# Exploring a minibinder interface on a Streptomyces CBM2 protein

The target is a CBM2 domain-containing protein from Streptomyces. Its site combines loops bearing aromatic residues and glycines with strands that carry several charged side chains.

Target sequence: MRKNIMTAAGVTAAAVTLSLSMSGSAQAAPTALDAGSSNCSTTGAYGAMSWTNYWGPGYTINLKFTLTDKLADGNSVAVRLISKDTFGRIHNWKWNKNSQGNGRTSTWNTTASHVNGLFDIGIQVARLNSDGSVKNTCTKW

The starting design is a helical minibinder of 74 residues: QDEEDEAAALAGLSPEERRIAAENRELSRLMKRSEQGLEVWQEVRAIYREQGPEALQAQLPAFIRRLRRLIAAQ

The predicted pose of the binder on its target:
């Protein structure tokens, strides 16, 4: 089911052109570059992740997750960090599960670090079958 | 909390991979110390995302030297 994560790296050319379209010679880089956020939606689940203290690949980052269960179908939803290390290996972190039912939002505050570095980070959100397997998912790096 | 994970990860690495991991830790330390560290970090992330981990690893010694020069000048 899970595809080789290296396939996600193929979208690089478009991102470079977007960075070149910045206007204004007086515009400095944003001062909160150690912080950021990401989110994704899939059937029945919306998740968001924000972070601080991302000063380089070897730091422990602070993470906040929110996860909303959007369907009244009895399935649990889950959210996790995913990361890429210095070698391009993907690390799937622990699932944080929300079993509170439709319309409820759960929040987690946690941290993450990896000996081989956090060179990229992303969010993964899933709706789970009753046996805990993934029914559908979204991923955003 | 992640110290047990670190030992397990290092046990699976070749000597060269361990050296690269040590460079990554030094890079991070220098980024925190430099007034320009976050700008350098954005460059590192861009190379990683656009060109891949091998391209970044080839450039890490140059980034470390650059950060050391920047810190010495501040």
């Amino acid at each position: 089911m899970r595809k080789n994560i290296m396939t996600a790296a193929g979208v690089t050319a478009a991102a470079v052109t977007l960075s070149l379209s910045m206007s204004g010679s007086a515009q400095a880089a944003p001062t909160a570059l150690d912080a950021g956020s990401s989110n994704c939606s899939t059937t029945g689940a919306y998740g968001a992740m924000s972070w601080t203290n991302y000063w380089g690949p070897g730091y422990t980052i602070n993470l906040k997750f929110t996860l909303t269960d959007k369907l009244a179908d009895g399935n649990s939803v889950a959210v996790r960090l995913i990361s890429k290390d210095t070698f391009g290996r993907i690390h799937n972190w622990k699932w944080n599960k929300n079993s509170q039912g439709n319309g409820r939002t759960s929040t987690w505050n946690t941290t993450a670090s990896h000996v081989n570095g956090l060179f990229d980070i992303g969010i993964q959100v899933a709706r789970l079958n009753s046996d805990g397997s993934v029914k559908n998912t979204c991923t955003k790096w | 909390q992640d110290e047990e994970d670190e030992a397990a990860a290092l046990a699976g690495l070749s000597p060269e991979e361990r050296r690269i991991a040590a460079e990554n830790r030094e890079l991070s330390r220098l980024m925190k110390r430099s007034e320009q560290g976050l700008e350098v970090w954005q460059e590192v992330r861009a190379i990683y995302r656009e060109q891949g981990p091998e391209a970044l690893q080839a450039q890490l010694p140059a980034f470390i030297r650059r950060l050391r020069r920047l810190i010495a000048a501040q």

Every structure and effect described here is computed rather than measured. Each candidate makes substitutions in the best design so far, and they are carried forward only if predicted binding improves.

## 1. Tyr48→Met and Arg49→His

In binder helix 3, Tyr48 lies against target Lys84, Asp85 and Phe119 and hydrogen-bonds to the backbone of Asp85 and Gly88. Binder Arg49 forms a salt bridge with target Asp120.

These substitutions make for a worse predicted binder and are dropped. Met48 keeps only the Phe119 contact, while His49 hydrogen-bonds to Asp120. Losing the tyrosine's backbone bonds, the salt bridge or both may be responsible.

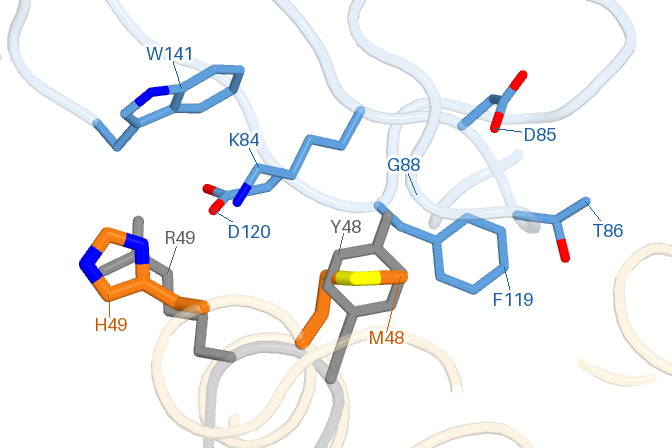
Tyr48→Met and Arg49→His, with old side chains gray, new ones orange and target residues, including Asp85, Phe119 and Asp120, blue. Here and below, any dashes link polar atoms that lie close in one sampled model; the text counts only contacts that most of the models share.

## 2. Trp41→Met and Leu56→Ser

Trp41, in helix 3, covers the target's Tyr54–Pro57 loop and Phe119, and hydrogen-bonds to the Tyr54 backbone. Leu56, in helix 4, also meets target Phe119.

With these substitutions, modelled binding appears diminished. Met41 loses the hydrogen bond and contact with target Trp55 and Phe119, and Ser56 hardly reaches Phe119. Binder Leu60 now meets that ring, but probably cannot replace the lost hydrophobic surface.

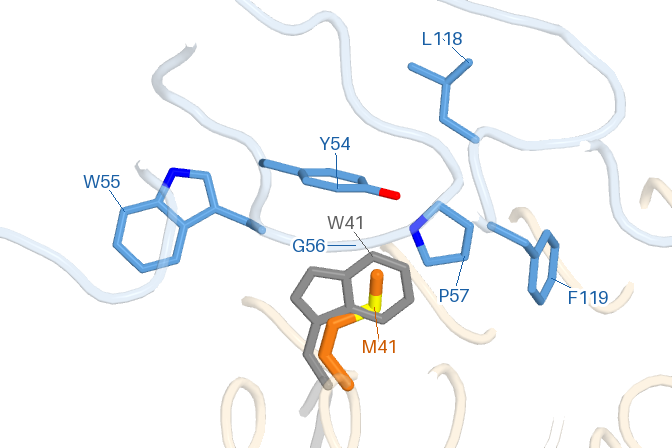
Trp41→Met beside target Tyr54, Trp55, Pro57 and Phe119.

## 3. Asp2→Glu and Trp41→Leu

Asp2, near the binder's N-terminus, hydrogen-bonds to target Ser113, while binder Trp41 bridges the target's Tyr54–Pro57 loop and Phe119.

Compared with the starting design, this candidate is predicted to bind far worse. Glu2 has no stable contact, and Leu41 reaches only target Trp55 and Gly56. Neither replacement for Trp41 spans the patch, suggesting that its broad ring matters, although neither is tested alone.

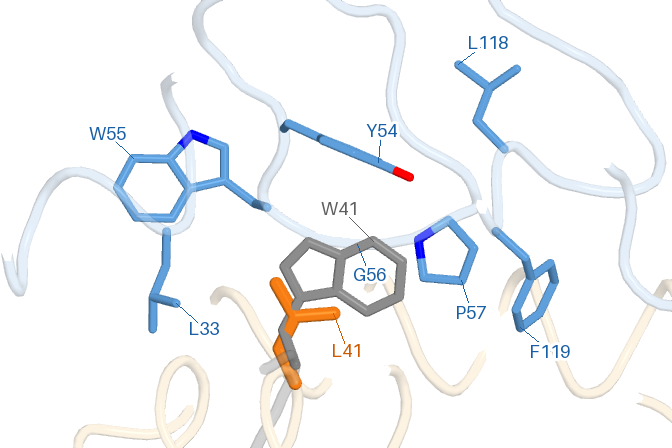
Trp41→Leu with target Tyr54, Trp55, Gly56 and Phe119.

## 4. Met31→Leu and Leu38→Phe

Met31, in helix 2, rests on target Pro57. Leu38, in helix 3, meets target Leu33 and Trp55.

The pair makes for a better predicted binder and becomes the best design so far. Both positions keep their partners. Binder Lys32 gains a hydrogen bond to the target backbone, while binder Ser28 and Trp41 lose theirs. A closer hydrophobic fit is plausible, but neither substitution can take sole credit.

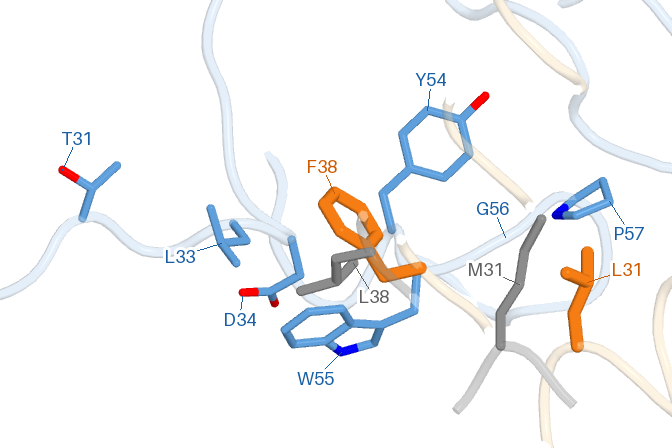
Met31→Leu and Leu38→Phe near target Leu33, Trp55 and Pro57.

## 5. Glu3→Asp and Glu4→Asp

In helix 1, Glu3 only grazes target Trp93 and Ser113, and Glu4 grazes target His114.

With both shortened, computed binding appears unaffected. Neither aspartate holds a contact, and there was probably little to lose.

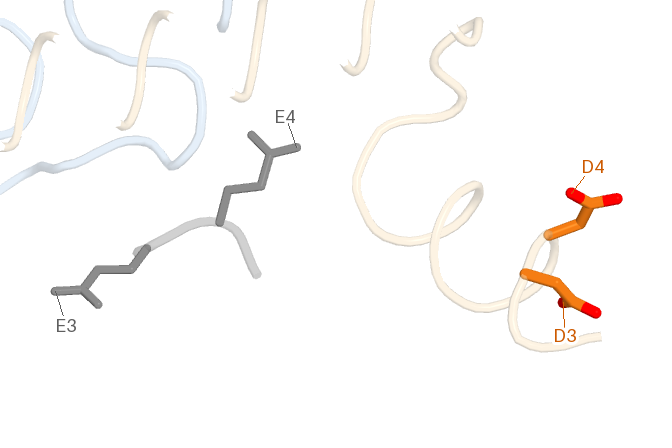
Glu3→Asp and Glu4→Asp, with the old binder overlaid on the new pose and no target residue close enough to draw.

## 6. Asp2→Glu and Glu17→Asp

Binder Asp2 now merely brushes target Lys94. Glu17, in helix 2, lies against target Phe87 and forms a salt bridge with target Arg89.

Against the best design so far, predicted binding is about equivalent. Glu2 brushes target Trp93, and the shorter Asp17 keeps Phe87 but loses the salt bridge, which therefore seems dispensable. Tolerance of Glu2 here also points toward Leu41 as the problem in candidate 3.

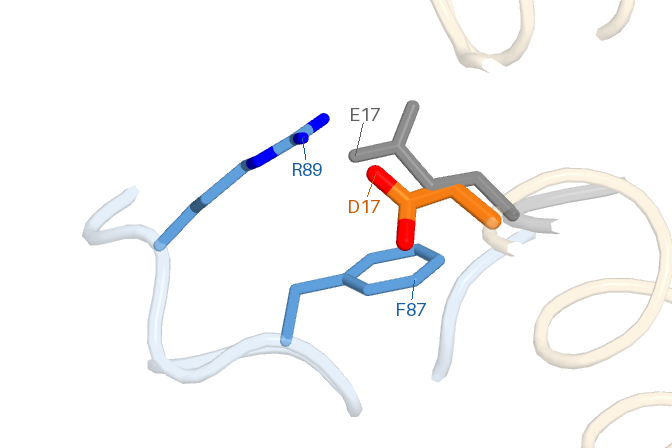
Glu17→Asp beside target Phe87 and Arg89.

## 7. Ala21→Ile and Leu56→Asn

Ala21, in helix 2, scarcely reaches target Phe87 and Asn116. Binder Leu56 sits against target Phe119.

These substitutions make for an essentially unchanged binder in the prediction. Ile21 settles against both its neighbors, and Asn56 retains Phe119. Gains around the isoleucine may offset placing a polar amide beside a hydrophobic ring, or both effects may be small.

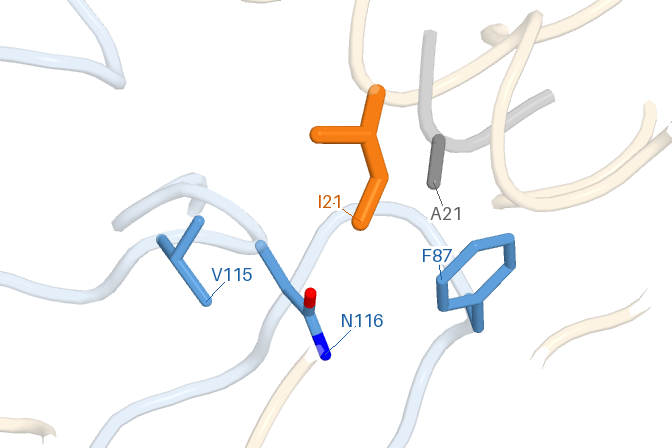
Ala21→Ile near target Phe87, Val115 and Asn116.

## 8. Phe38→Leu and Pro53→Ala

Binder Phe38 contacts target Leu33 and Trp55, while Pro53, in helix 4, rests against target Phe87 and Gly88.

With this pair, modelled binding appears unaffected, although the pose shifts. Leu38 keeps both partners, Ala53 keeps Phe87, and binder Ser28 and Trp41 regain their bonds to the target backbone. This reversal cautions against crediting Phe38 alone for candidate 4.

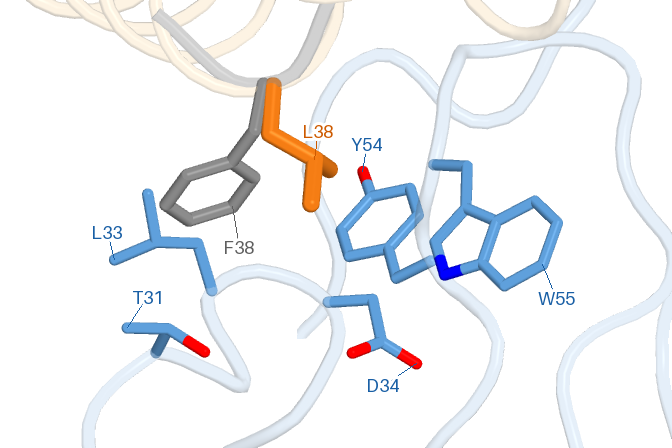
Phe38→Leu near target Leu33 and Trp55, with the old binder overlaid on the new pose.

## 9. Ile20→Phe and Tyr48→Lys

Ile20, in helix 2, touches target Phe87. Binder Tyr48 lies along target Lys84–Thr86 and Phe119, hydrogen-bonding to the nearby backbone.

Set against the best design so far, predicted binding is comparable. Phe20 stays on Phe87, but Lys48 makes only glancing contacts. New hydrogen bonds from binder Asn24 to target Thr86 may compensate, though the contacts do not fully explain this tolerance.

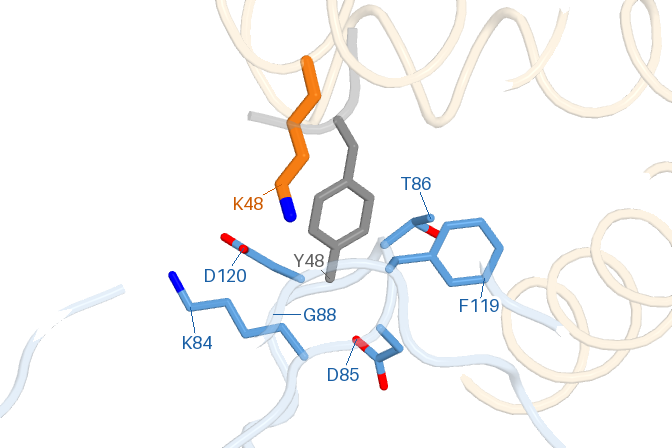
Tyr48→Lys with target Lys84, Asp85, Phe119 and Asp120.

## 10. Glu4→Ser and Glu6→Gln

In helix 1, Glu4 skims target His114 and Glu6 leans on target Val115.

The pair makes for a binder of similar expected strength. Ser4 has no lasting contact, while Gln6 adds target His114 and a hydrogen bond to the target's Ser113 backbone. Such a bond may do little more than replace one with water.

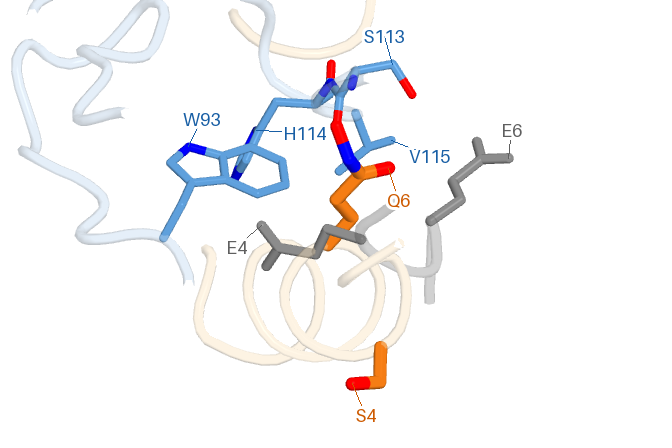
Glu4→Ser and Glu6→Gln with target Ser113, His114 and Val115, the old binder overlaid on the new pose.

## 11. Gln1→Ser and Pro53→Val

The binder's terminal Gln1 touches target Trp93, Thr111 and Ala112, and its Pro53 meets target Phe87 and Gly88.

In their presence, the new residues appear to leave computed binding unchanged. Ser1 loses its hold on the target, while Val53 preserves the proline's contacts. The terminus probably contributes little.

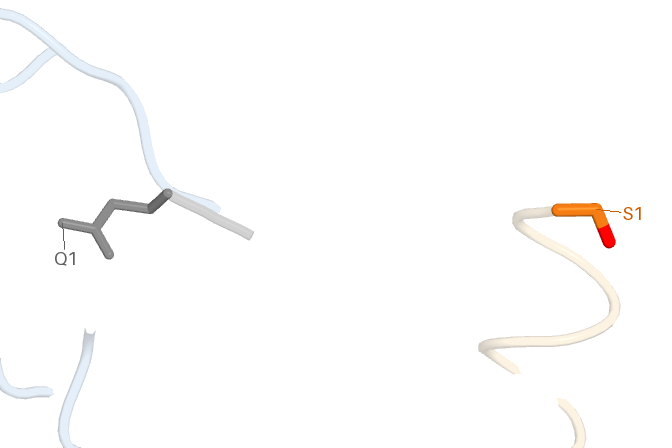
Gln1→Ser, with the old binder overlaid on the new pose and no target residue within drawing range.

## 12. Lys32→Asp and Pro53→His

Lys32, in helix 2, lies against target Tyr59 and hydrogen-bonds to the adjacent Gly58 backbone. Binder Pro53 faces target Phe87 and Gly88.

Compared with the best design so far, this variant is predicted to bind about equally well. Asp32 hydrogen-bonds to Tyr59 instead, and His53 keeps both partners while bonding to the Phe87 backbone. Both positions seem to accept quite different chemistry.

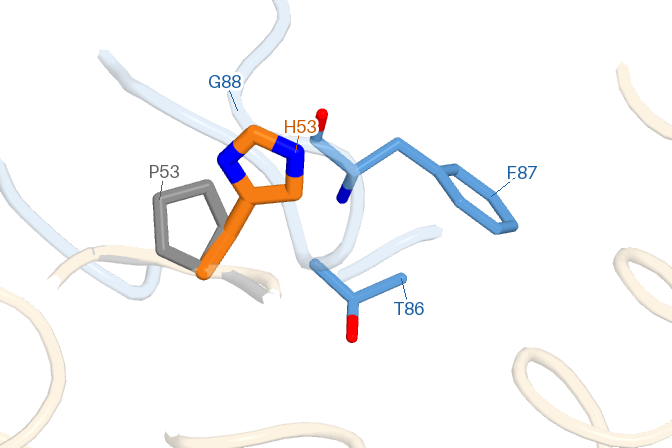
Pro53→His beside target Thr86, Phe87 and Gly88, with the old binder overlaid on the new pose.

## 13. Asn24→Leu and Phe38→Leu

Asn24, in helix 2, contacts target Thr86 and Phe119 and hydrogen-bonds to the target's Asn116 backbone. Binder Phe38 meets target Leu33 and Trp55.

Together these make for a worse predicted binder. Both leucines keep the old neighbors, but the Leu24 side chain cannot hydrogen-bond. Since Leu38 is tolerated in candidate 8, the likelier cause is that Leu24 gives up a bond without adding enough packing.

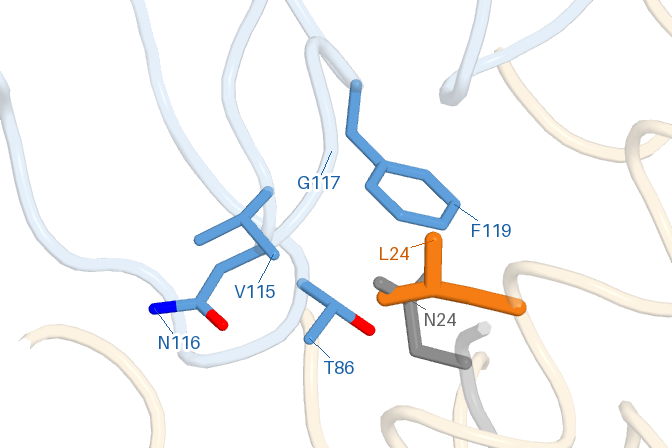
Asn24→Leu among target Thr86, Asn116 and Phe119.

## 14. Glu4→Lys and Glu17→Gln

Binder Glu4 lightly touches target His114, while binder Glu17 contacts target Phe87 and pairs with target Arg89.

With both acids replaced, modelled binding appears unaffected. Lys4 finds no stable partner, and Gln17 keeps only Phe87. Again the salt bridge seems optional.

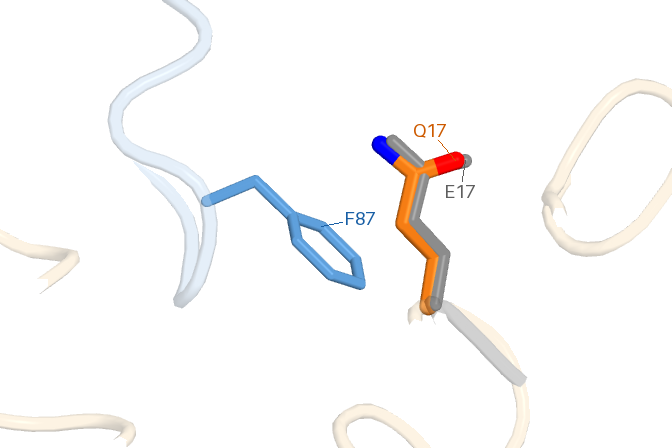
Glu17→Gln beside target Phe87, with the old binder overlaid on the new pose.

## 15. Glu4→Asp and Ser28→Val

Binder Glu4 is at the fringe of target His114, and Ser28, in helix 2, only just reaches target Pro57 and Gly58.

Relative to the best design so far, computed binding is roughly equivalent. Asp4 holds no contact, while Val28 rests on Pro57. The added nonpolar contact is perhaps too small to matter.

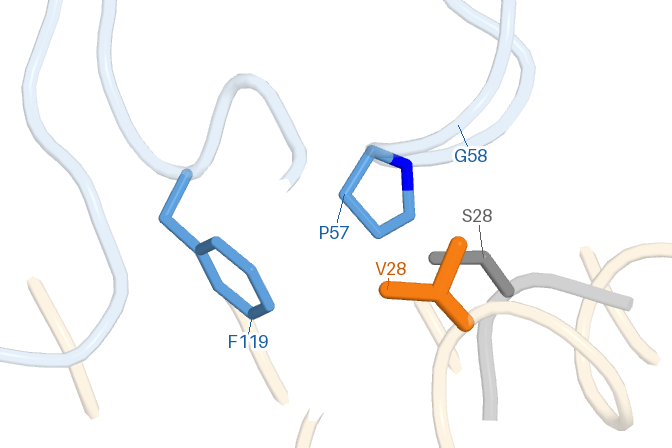
Ser28→Val near target Pro57, Gly58 and Phe119.

## 16. Arg25→Ser and Tyr48→Glu

Arg25, in helix 2, brushes target Val115. Binder Tyr48 spans target Lys84–Thr86 and Phe119 and bonds to the target backbone at Asp85 and Gly88.

These substitutions make for a far worse predicted binder. Ser25 has no persistent contact, and Glu48 only grazes Lys84. Because lysine is tolerated here in candidate 9, ring loss alone is an incomplete explanation. Repulsion from target Asp85 and Asp120 may add to it, as may the loss of binder Arg25.

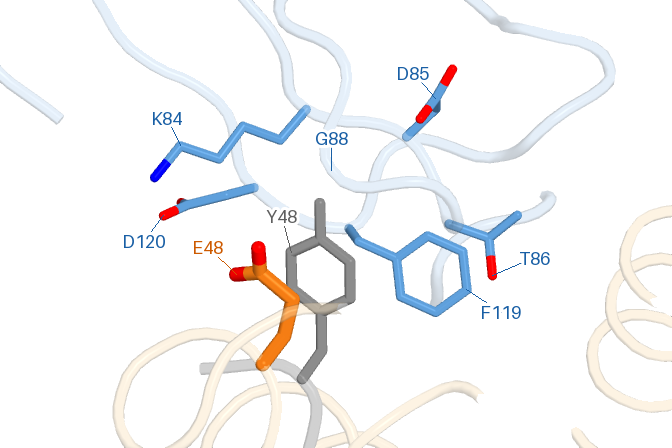
Tyr48→Glu with target Lys84, Asp85, Phe119 and Asp120.

## 17. Leu13→Tyr and Asn24→Phe

Leu13, in the loop after binder helix 1, touches target Phe87. Binder Asn24 meets target Thr86 and Phe119 and bonds to the target's Asn116 backbone.

With these substitutions, predicted binding appears enhanced, and both are kept. Tyr13 retains Phe87 and hydrogen-bonds to Asn116. Phe24 reaches across target Pro57, Thr86, Asn116, Gly117 and Phe119. Unlike leucine, its ring may fill enough space between these loops to repay the lost backbone bond, although Tyr13 could also account for the gain.

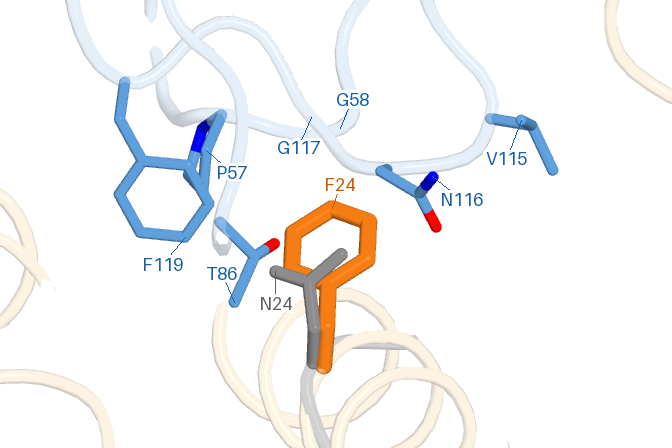
Asn24→Phe among target Pro57, Thr86, Asn116, Gly117 and Phe119.

## What this target wants from a binder

Candidate 17 is the overall best, carrying Leu13→Tyr, Asn24→Phe, Met31→Leu and Leu38→Phe. It is predicted to bind far better than the start, with a confidently modelled interface.

Final sequence: QDEEDEAAALAGYSPEERRIAAEFRELSRLLKRSEQGFEVWQEVRAIYREQGPEALQAQLPAFIRRLRRLIAAQ

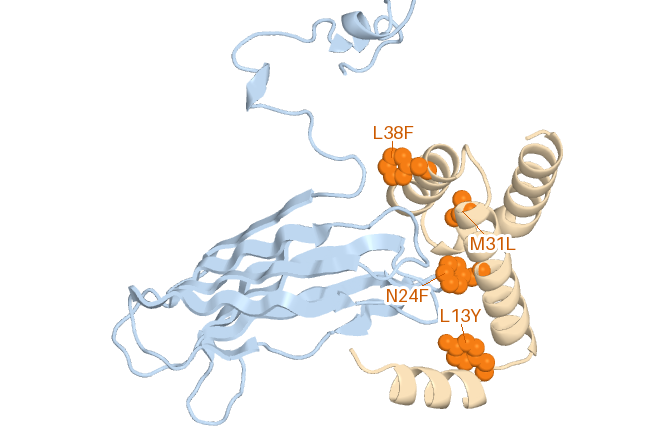
The final complex, with the target pale blue, the binder pale orange and side chains that differ from the start as orange spheres.

The predictions favor broad aromatic side chains around target Phe119 and Pro57: tryptophan at binder position 41, phenylalanine at 24, and tyrosine at 48, where it also bonds to the target backbone. Hydrophobic binder residues Leu31 and Phe38 extend the interface over target Pro57, Leu33 and Trp55. Binder Tyr13 and Ile20 cover target Phe87, and binder Arg45 and Arg49 pair with target Asp120. Because substitutions come in pairs, these individual preferences remain inferences.

The binder's N-terminal residues and positions 17, 32 and 53 appear permissive. The predictions favor avoiding smaller aliphatic residues at 41, leucine at 24, an acid at 48, and the joint loss of the tyrosine at 48 and the salt bridge at 49.